# Designing a minibinder for a Runella phage tail collar protein

A proline set in a strand, an unusual place for that rigid ring, lies beneath the binder's first helix. It belongs to our target, a phage tail collar domain-containing protein from Runella, of which the sequence here may be one domain.

Target: MARKGQIALFAGNFTPKGWALCNGENGTPNIPDMVYDEYDNTISYFVATEDHEDFYLGFIYPTATDFAPNGWSFCDGQLMDINQNTALFSLLGPTYGGDMRKTFGLPKIAKLKTNNATDSGKNFIRYIICTRSGGFPWRS

Starting minibinder, 75 residues: MTEEQKQLAELYAIYQILFFFEHVSLEQVNKEEAKKVLDIIENIMNDSVSDVPESLKKLYDEAQEMLNELKEKVS

This is the structural model for those sequences.
């Protein structure tokens, strides 16, 4: 789900149909890529070029909840079964790890502590990725 | 990054947190849980985006409107 002009992170290595890379070209916002690991690997921001009725597999959102909703997983670098997640695997491939026979990885994105974070850690921004219940983000 | 670029990124993140909460997370929590999460988001917003420049005011106002509407839904 997105209105035209809304921004989202996408974990695939291509531009999804109905989205454009936020690199400052062709009227897009210039939003720096998210650096997610110590090797300066990145995930890119995309702007919706049209309205979208669904959330899409492989799209990433920040959340302030301490749980991941059904159909979403925290970006904690966990391994996923390829046979149970073939559509998501077609989007992410080996980018985030796994053995490429039985497993592939999700991104590992660090929590962001807010200034109001407590010792219990309940005031974190965490990132979640759509693993199920999303539309398929076709190549443009 | 410039100060304005940092504020823009923060406002986009806040908008995304609110948008995701409204359309995905809200249906999976009770009112007390929703109130606690919205308090967290409000604190993030107030702390992160003081002294909003005119160029970003529209995005800030949209995020504030979303927050207020969600707070009414769960009140």
């Amino acid at each position: 789900m997105a209105r035209k002009g809304q921004i989202a992170l996408f974990a695939g290595n291509f531009t999804p149909k109905g989205w454009a890379l936020c690199n400052g070209e062709n009227g897009t916002p210039n939003i720096p890529d998210m650096v997610y690991d110590e090797y300066d690997n990145t995930i890119s921001y995309f702007v919706a070029t049209e309205d979208h009725e669904d959330f899409y597999l492989g799209f990433i959102y920040p959340t302030a909840t301490d749980f991941a909703p059904n159909g979403w997983s925290f970006c904690d670098g966990q391994l996923m079964d390829i046979n149970q997640n073939t559509a998501l695997f077609s989007l992410l491939g080996p980018t985030y790890g796994g053995d490429m026979r039985k497993t592939f990885g999700l991104p590992k994105i660090a929590k962001l502590k807010t200034n109001n974070a407590t010792d219990s850690g309940k005031n974190f921004i965490r990132y979640i990725i759509c693993t199920r219940s999303g539309g398929f983000p076709w190549r443009s | 990054m410039t100060e304005e670029q940092k504020q823009l990124a923060e406002l986009y993140a806040i908008y995304q947190i609110l948008f995701f909460f409204e359309h995905v997370s809200l249906e999976q929590v009770n009112k007390e849980e929703a109130k606690k999460v919205l308090d967290i988001i409000e604190n993030i917003m107030n702390d992160s985006v003081s002294d909003v420049p005119e160029s970003l005011k529209k995005l800030y106002d949209e995020a504030q409107e979303m927050l207020n509407e969600l707070k009414e839904k769960v009140s």

That proline is target P62. Binder helix 1 crosses it, a loop reaches target F67, and helix 2 runs toward target T114. All structures and binding effects here come from computation, not measurement.

Each variant is compared with the working design, the best so far. Substituted positions are always the binder's, and the residues they contact are the target's.

## A9V

A9, in helix 1, has no steady target contact. With valine, the modelled interface improves. V9 grazes target I31 and Y45, so a little extra nonpolar surface may help, although the contact is light. A9V enters the working design.

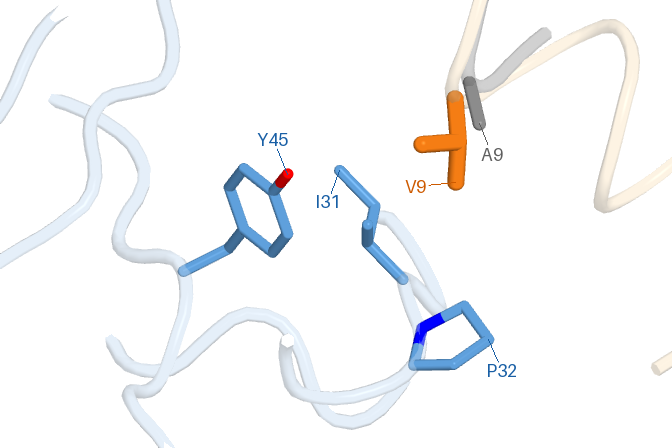
A9V near target I31, P32 and Y45, with the old side chain gray, the new one orange and target residues blue. Here and below, any dashes link polar atoms that lie close in one sampled model; a bond that most other predictions lack is treated as absent in the text.

## Q28E

Loop residue Q28 rests on target P69 and hydrogen-bonds to the N70 backbone. The calculation rates glutamate about equally. E28 keeps both interactions and adds F67, suggesting that this position tolerates negative charge. Q28 stays.

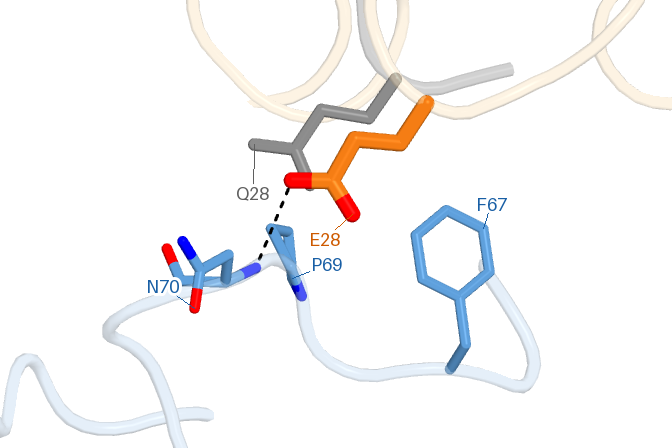
Q28E with target F67, P69 and N70.

## F19Y and H23F

F19 and H23, a turn apart in helix 1, both lie against target M1 and F55. This variant is a poorer predicted binder. F23 keeps those partners, but Y19 trades F55 for Q6, and the binder's F21 contact and Q28 hydrogen bond disappear. Either substitution could be responsible, and neither is kept.

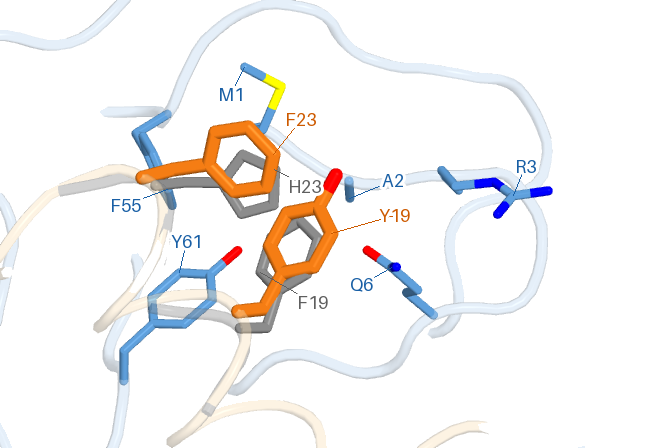
F19Y and H23F with target M1, Q6 and F55.

## Y15L and I17F

Y15 hydrogen-bonds to target R3 and Q6, while I17 covers P62, T63 and I125. The modelled interface deteriorates. L15 has no hydroxyl and finds no steady partner, and F17 exchanges I125 for A64. Lost hydrogen bonds or an oversized ring could explain the result.

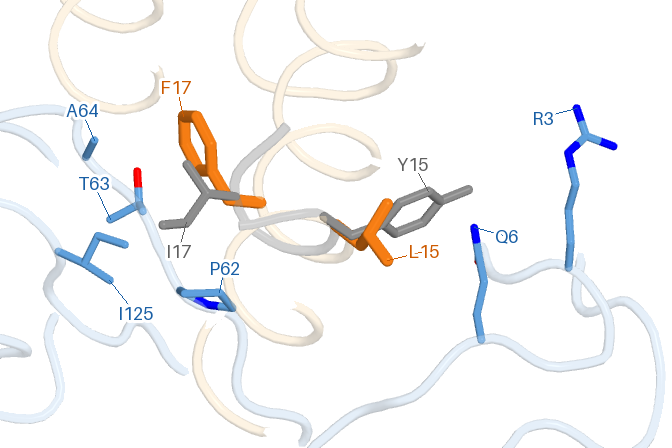
Y15L and I17F with target R3, Q6, P62, T63, A64 and I125.

## F20Y and D47N

F20 nestles among target F55, Y61, P69, W72 and I128, and D47, in helix 2, hydrogen-bonds to N116. The pair is disfavored by the calculation. The binder shifts, Y20 only brushes Y61, and N47 touches N116 without the hydrogen bond. The added hydroxyl may not fit that hydrophobic pocket, though its effect is not isolated.

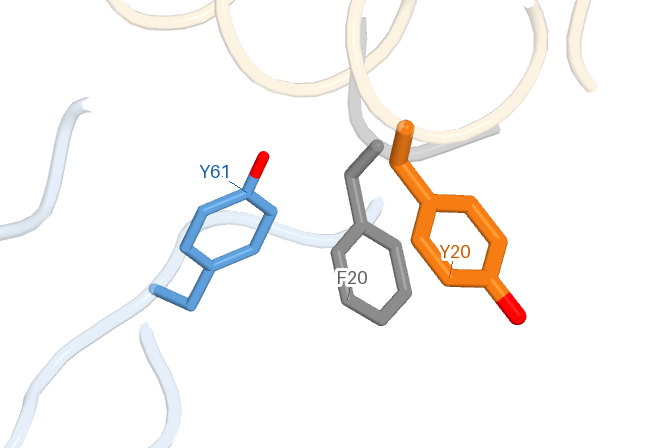
F20Y near target Y61, with the old binder laid onto the new pose.

## Q16G

Q16 hydrogen-bonds to the backbone of target I7 and leans on P62. Glycine makes a poorer predicted binder. G16 scarcely reaches Y61 and P62, and the bond is gone, as is that from binder Y15 to target Q6. Removing the amide probably costs an anchor, and glycine also tends to destabilize helices.

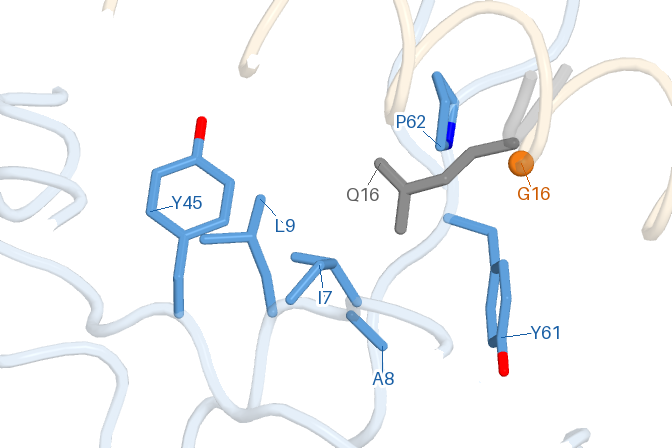
Q16G with target I7, Y61 and P62.

## H23V and I41L

H23 contacts target M1 and F55, while I41, in helix 2, just grazes A64. The calculation disfavors the variant. Yet V23 keeps both partners and L41 settles against A64, so the contacts do not explain the decline.

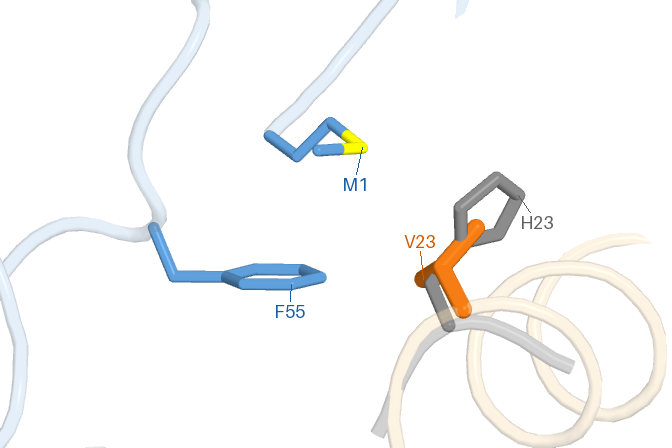
H23V with target M1 and F55.

## V29K

V29, in the binder's loop, sits against target F67. With lysine, the modelled interface deteriorates. K29 still reaches F67, but neighboring binder Q28 loses its hydrogen bond to target N70. A compact nonpolar side chain may hold this loop better.

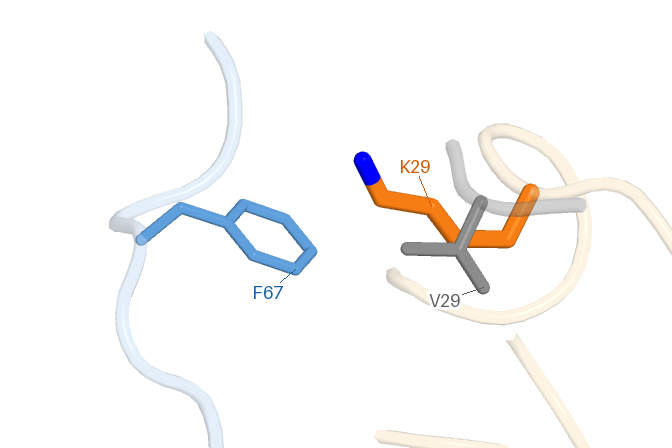
V29K with target F67.

## I40T

I40, in helix 2, contacts target N123. The threonine variant is about as good a predicted binder. T40 only skims A64 and N123, so close packing here seems to matter little. I40 is retained.

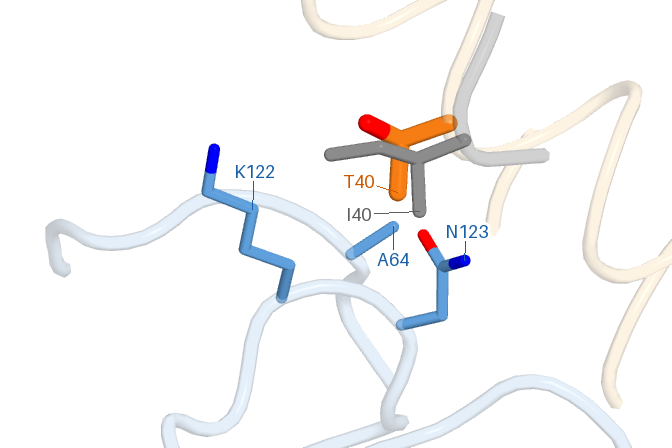
I40T with target A64, K122 and N123.

## F20H and I44Y

F20 fills the pocket around target Y61 and W72, and I44 lies on T114 and I125. Together, the substitutions improve the modelled interface. In a shifted pose, H20 touches Y61 and hydrogen-bonds to Q6, while Y44 extends its coverage to L112 and K113. Either the small polar ring or the broader tyrosine could supply the gain. Both are carried forward.

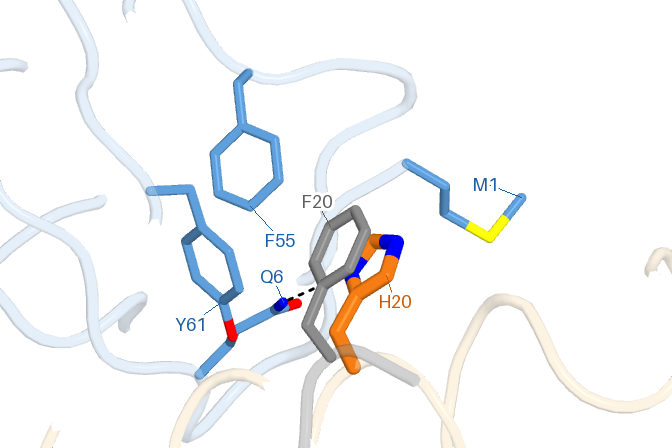
F20H with target Q6, F55 and Y61, the old binder laid onto the new pose.

## Q16F

Q16 now contacts target I7, Y61 and P62, hydrogen-bonding to Y61 as well as the I7 backbone. Phenylalanine is strongly disfavored by the calculation. The binder shifts, and F16 lies against Q6, I7 and Y61 with neither bond. Since glycine also fared poorly, the amide's hydrogen bonding probably matters more than bulk.

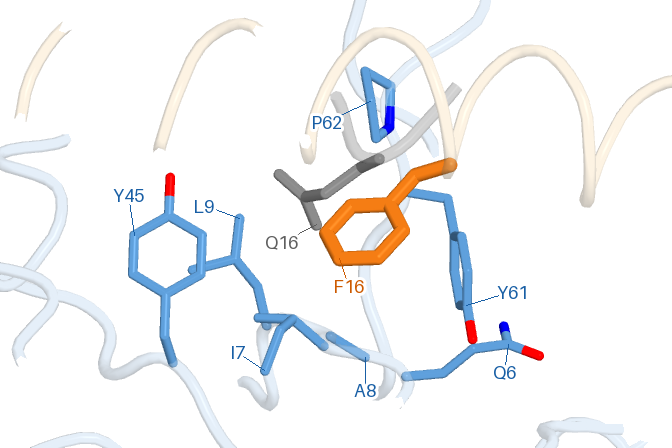
Q16F with target Q6, I7, Y61 and P62.

## A13I

A13 touches target P62. Isoleucine gives a better predicted binder. I13 spans P62 and L112, and as the pose shifts, binder Y15 regains its hydrogen bond to target Q6. The larger side chain likely fills hydrophobic space that alanine leaves open. A13I joins the working design.

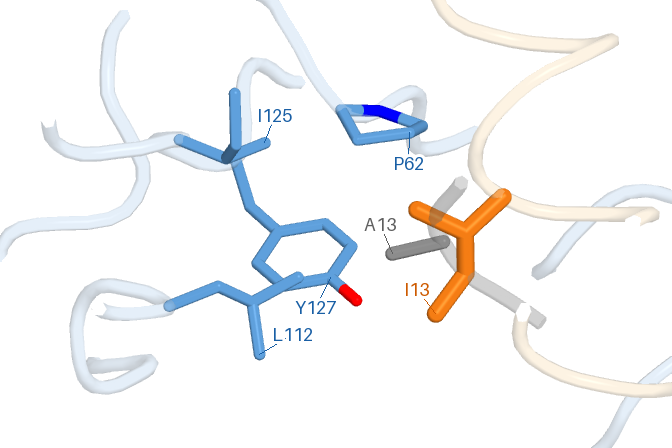
A13I with target P62, L112, I125 and Y127.

## V29F and Y44T

V29 contacts target F67, and Y44 covers L112, T114 and I125. The modelled interface deteriorates sharply. F29 reaches T65 as well as F67, but T44 barely meets T114 and N116, and binder I13 loses target L112. Shortening position 44 may uncover the hydrophobic patch, although a bulky ring in the loop could also be responsible.

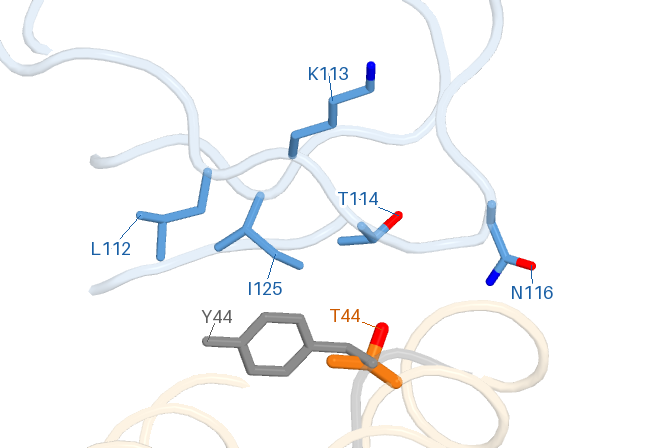
Y44T with target L112, T114, N116 and I125.

## Y12K

Y12, in helix 1, lies across target I7 and I31. The lysine variant is a far poorer predicted binder. The model cannot place it on the target with confidence, so its contacts are unknown. A positive charge beside these isoleucines is plausibly costly.

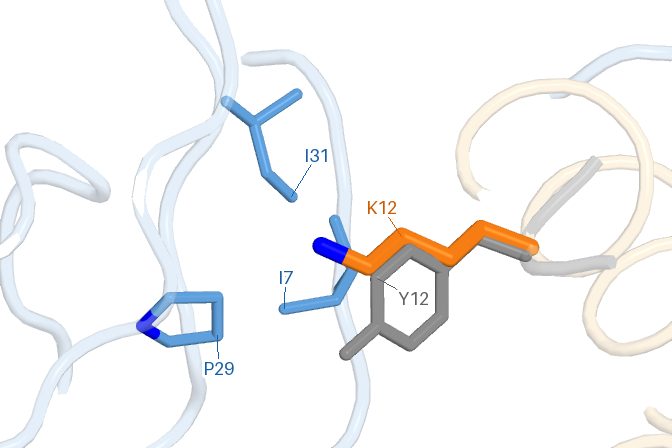
Y12K with target I7, P29 and I31, the variant laid onto the earlier design's pose.

## D47E

D47 hydrogen-bonds to the backbone of target N115 and N116. With glutamate, the modelled interface is essentially unchanged. E47 keeps the N115 bond and touches T114, so this target loop seems to accept either length of acid. D47 remains.

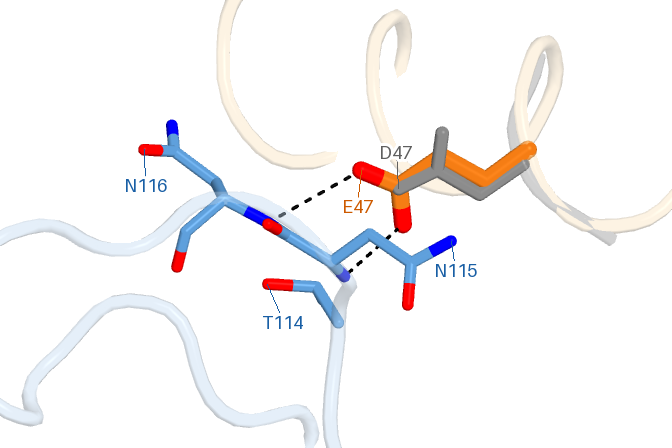
D47E with target T114, N115 and N116.

## Q28W and Y44K

Q28 rests on target F67 and P69, and Y44 on L112, T114 and I125. The calculation has no clear preference. W28 contacts F67 and K44 lightly touches L112, K113 and T114, while binder Q5 and S25 gain target P32 and F67, respectively. These gains may offset the loss of tyrosine, or its ring may be dispensable. Neither substitution is adopted.

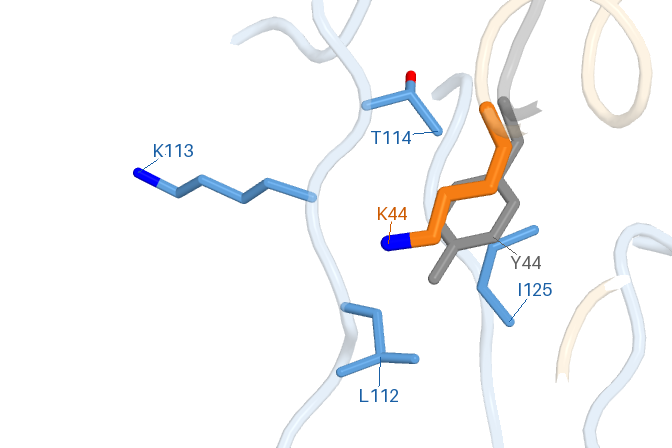
Y44K with target L112, K113, T114 and I125.

## F19I and F21L

F19 contacts target M1, A2, Q6 and F55, and F21 contacts T65. This variant is disfavored by the calculation. I19 keeps only M1 and F55, and L21 has no steady partner. The aliphatic side chains probably lack the reach of the rings, though their effects cannot be separated.

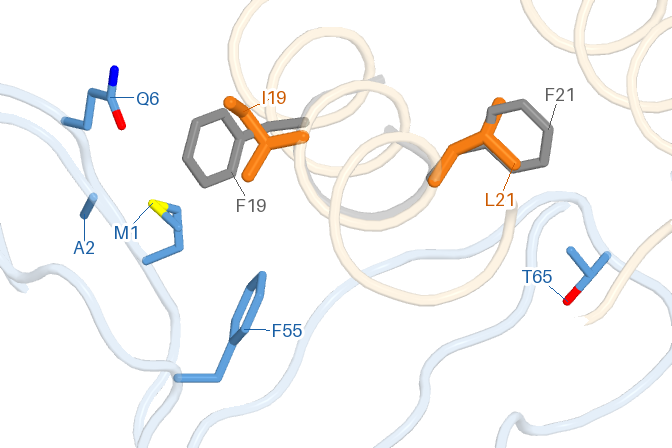
F19I and F21L with target M1, A2, Q6, F55 and T65.

## I17Q and F21E

I17 sits on target P62, T63 and I125, and F21 on T65. The result is a much poorer predicted binder. It docks differently, with Q17 hydrogen-bonding to Q6 and touching Y61, and E21 grazing R3. Long polar side chains seem ill suited to the original surface, but either could drive the move.

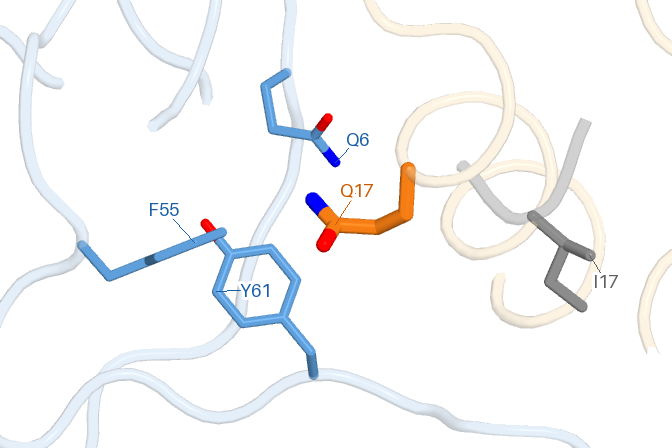
I17Q with target Q6, F55 and Y61, the old binder laid onto the new pose.

## Y12N and I17T

Y12 covers target I7 and I31, and I17 covers P62, T63 and I125. The pair is favored by the calculation. N12 touches I7 and hydrogen-bonds to its backbone, while binder L8 takes over target I31. T17 keeps P62 and T63 and exchanges I125 for A64. A neutral amide may suit the strand's backbone, and threonine preserves isoleucine's branched shape, but neither can be credited alone. Both are kept.

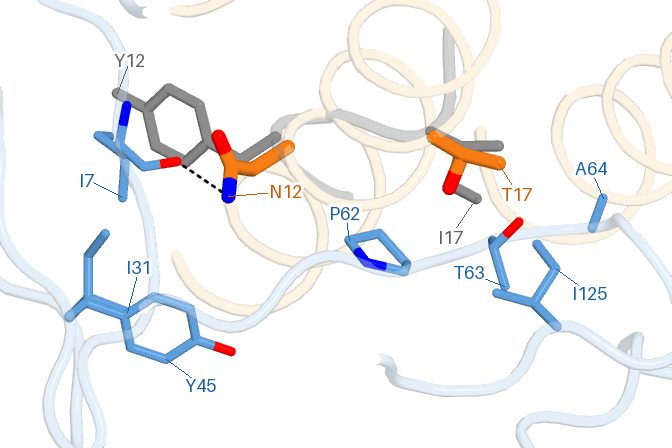
Y12N and I17T with target I7, I31, P62, T63, A64 and I125.

## The final design

The best design combines A9V, Y12N, A13I, I17T, F20H and I44Y. It is a far better predicted binder than the start, and its interface is modelled with confidence.

Final sequence: MTEEQKQLVELNIIYQTLFHFEHVSLEQVNKEEAKKVLDIIENYMNDSVSDVPESLKKLYDEAQEMLNELKEKVS

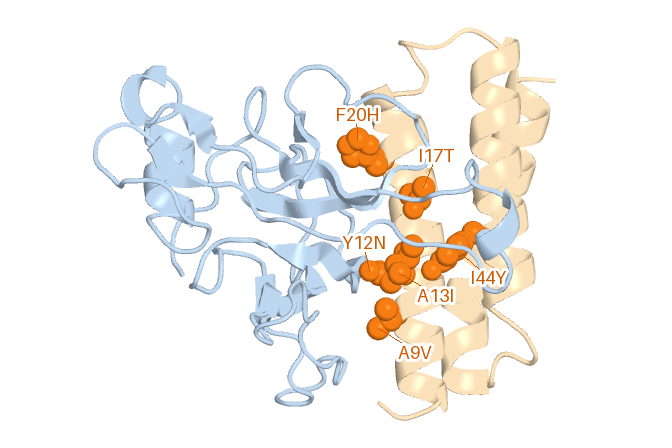
The final complex, with the target pale blue, the binder pale orange and side chains that differ from the start as orange spheres.

## What this target wants from a binder

The predictions favor an interface carried by helix 1. Neutral amides at binder positions 12 and 16 hydrogen-bond to the target I7 backbone, with the clearest evidence for Q16. Single substitutions also support larger nonpolar side chains: valine at 9, and isoleucine at 13 against target P62 and L112.

Evidence from paired substitutions is less certain. It favors a compact branched residue at 17, tyrosine at 15 for target Q6, and phenylalanines at 19 and 21 for target F55 and T65. Histidine suits 23, and also 20, where it finally sits among target Y61, P69, W72 and I128.

Beyond that helix, the calculation prefers valine at 29 against target F67 and, tentatively, tyrosine at 44 over target L112 and I125. Binder positions 28, 40 and 47 tolerate the conservative or smaller replacements tried singly.

The predictions argue against lysine at 12 or 29, glycine or phenylalanine at 16, long polar residues at 17 and 21 together, and phenylalanine at 29 combined with threonine at 44.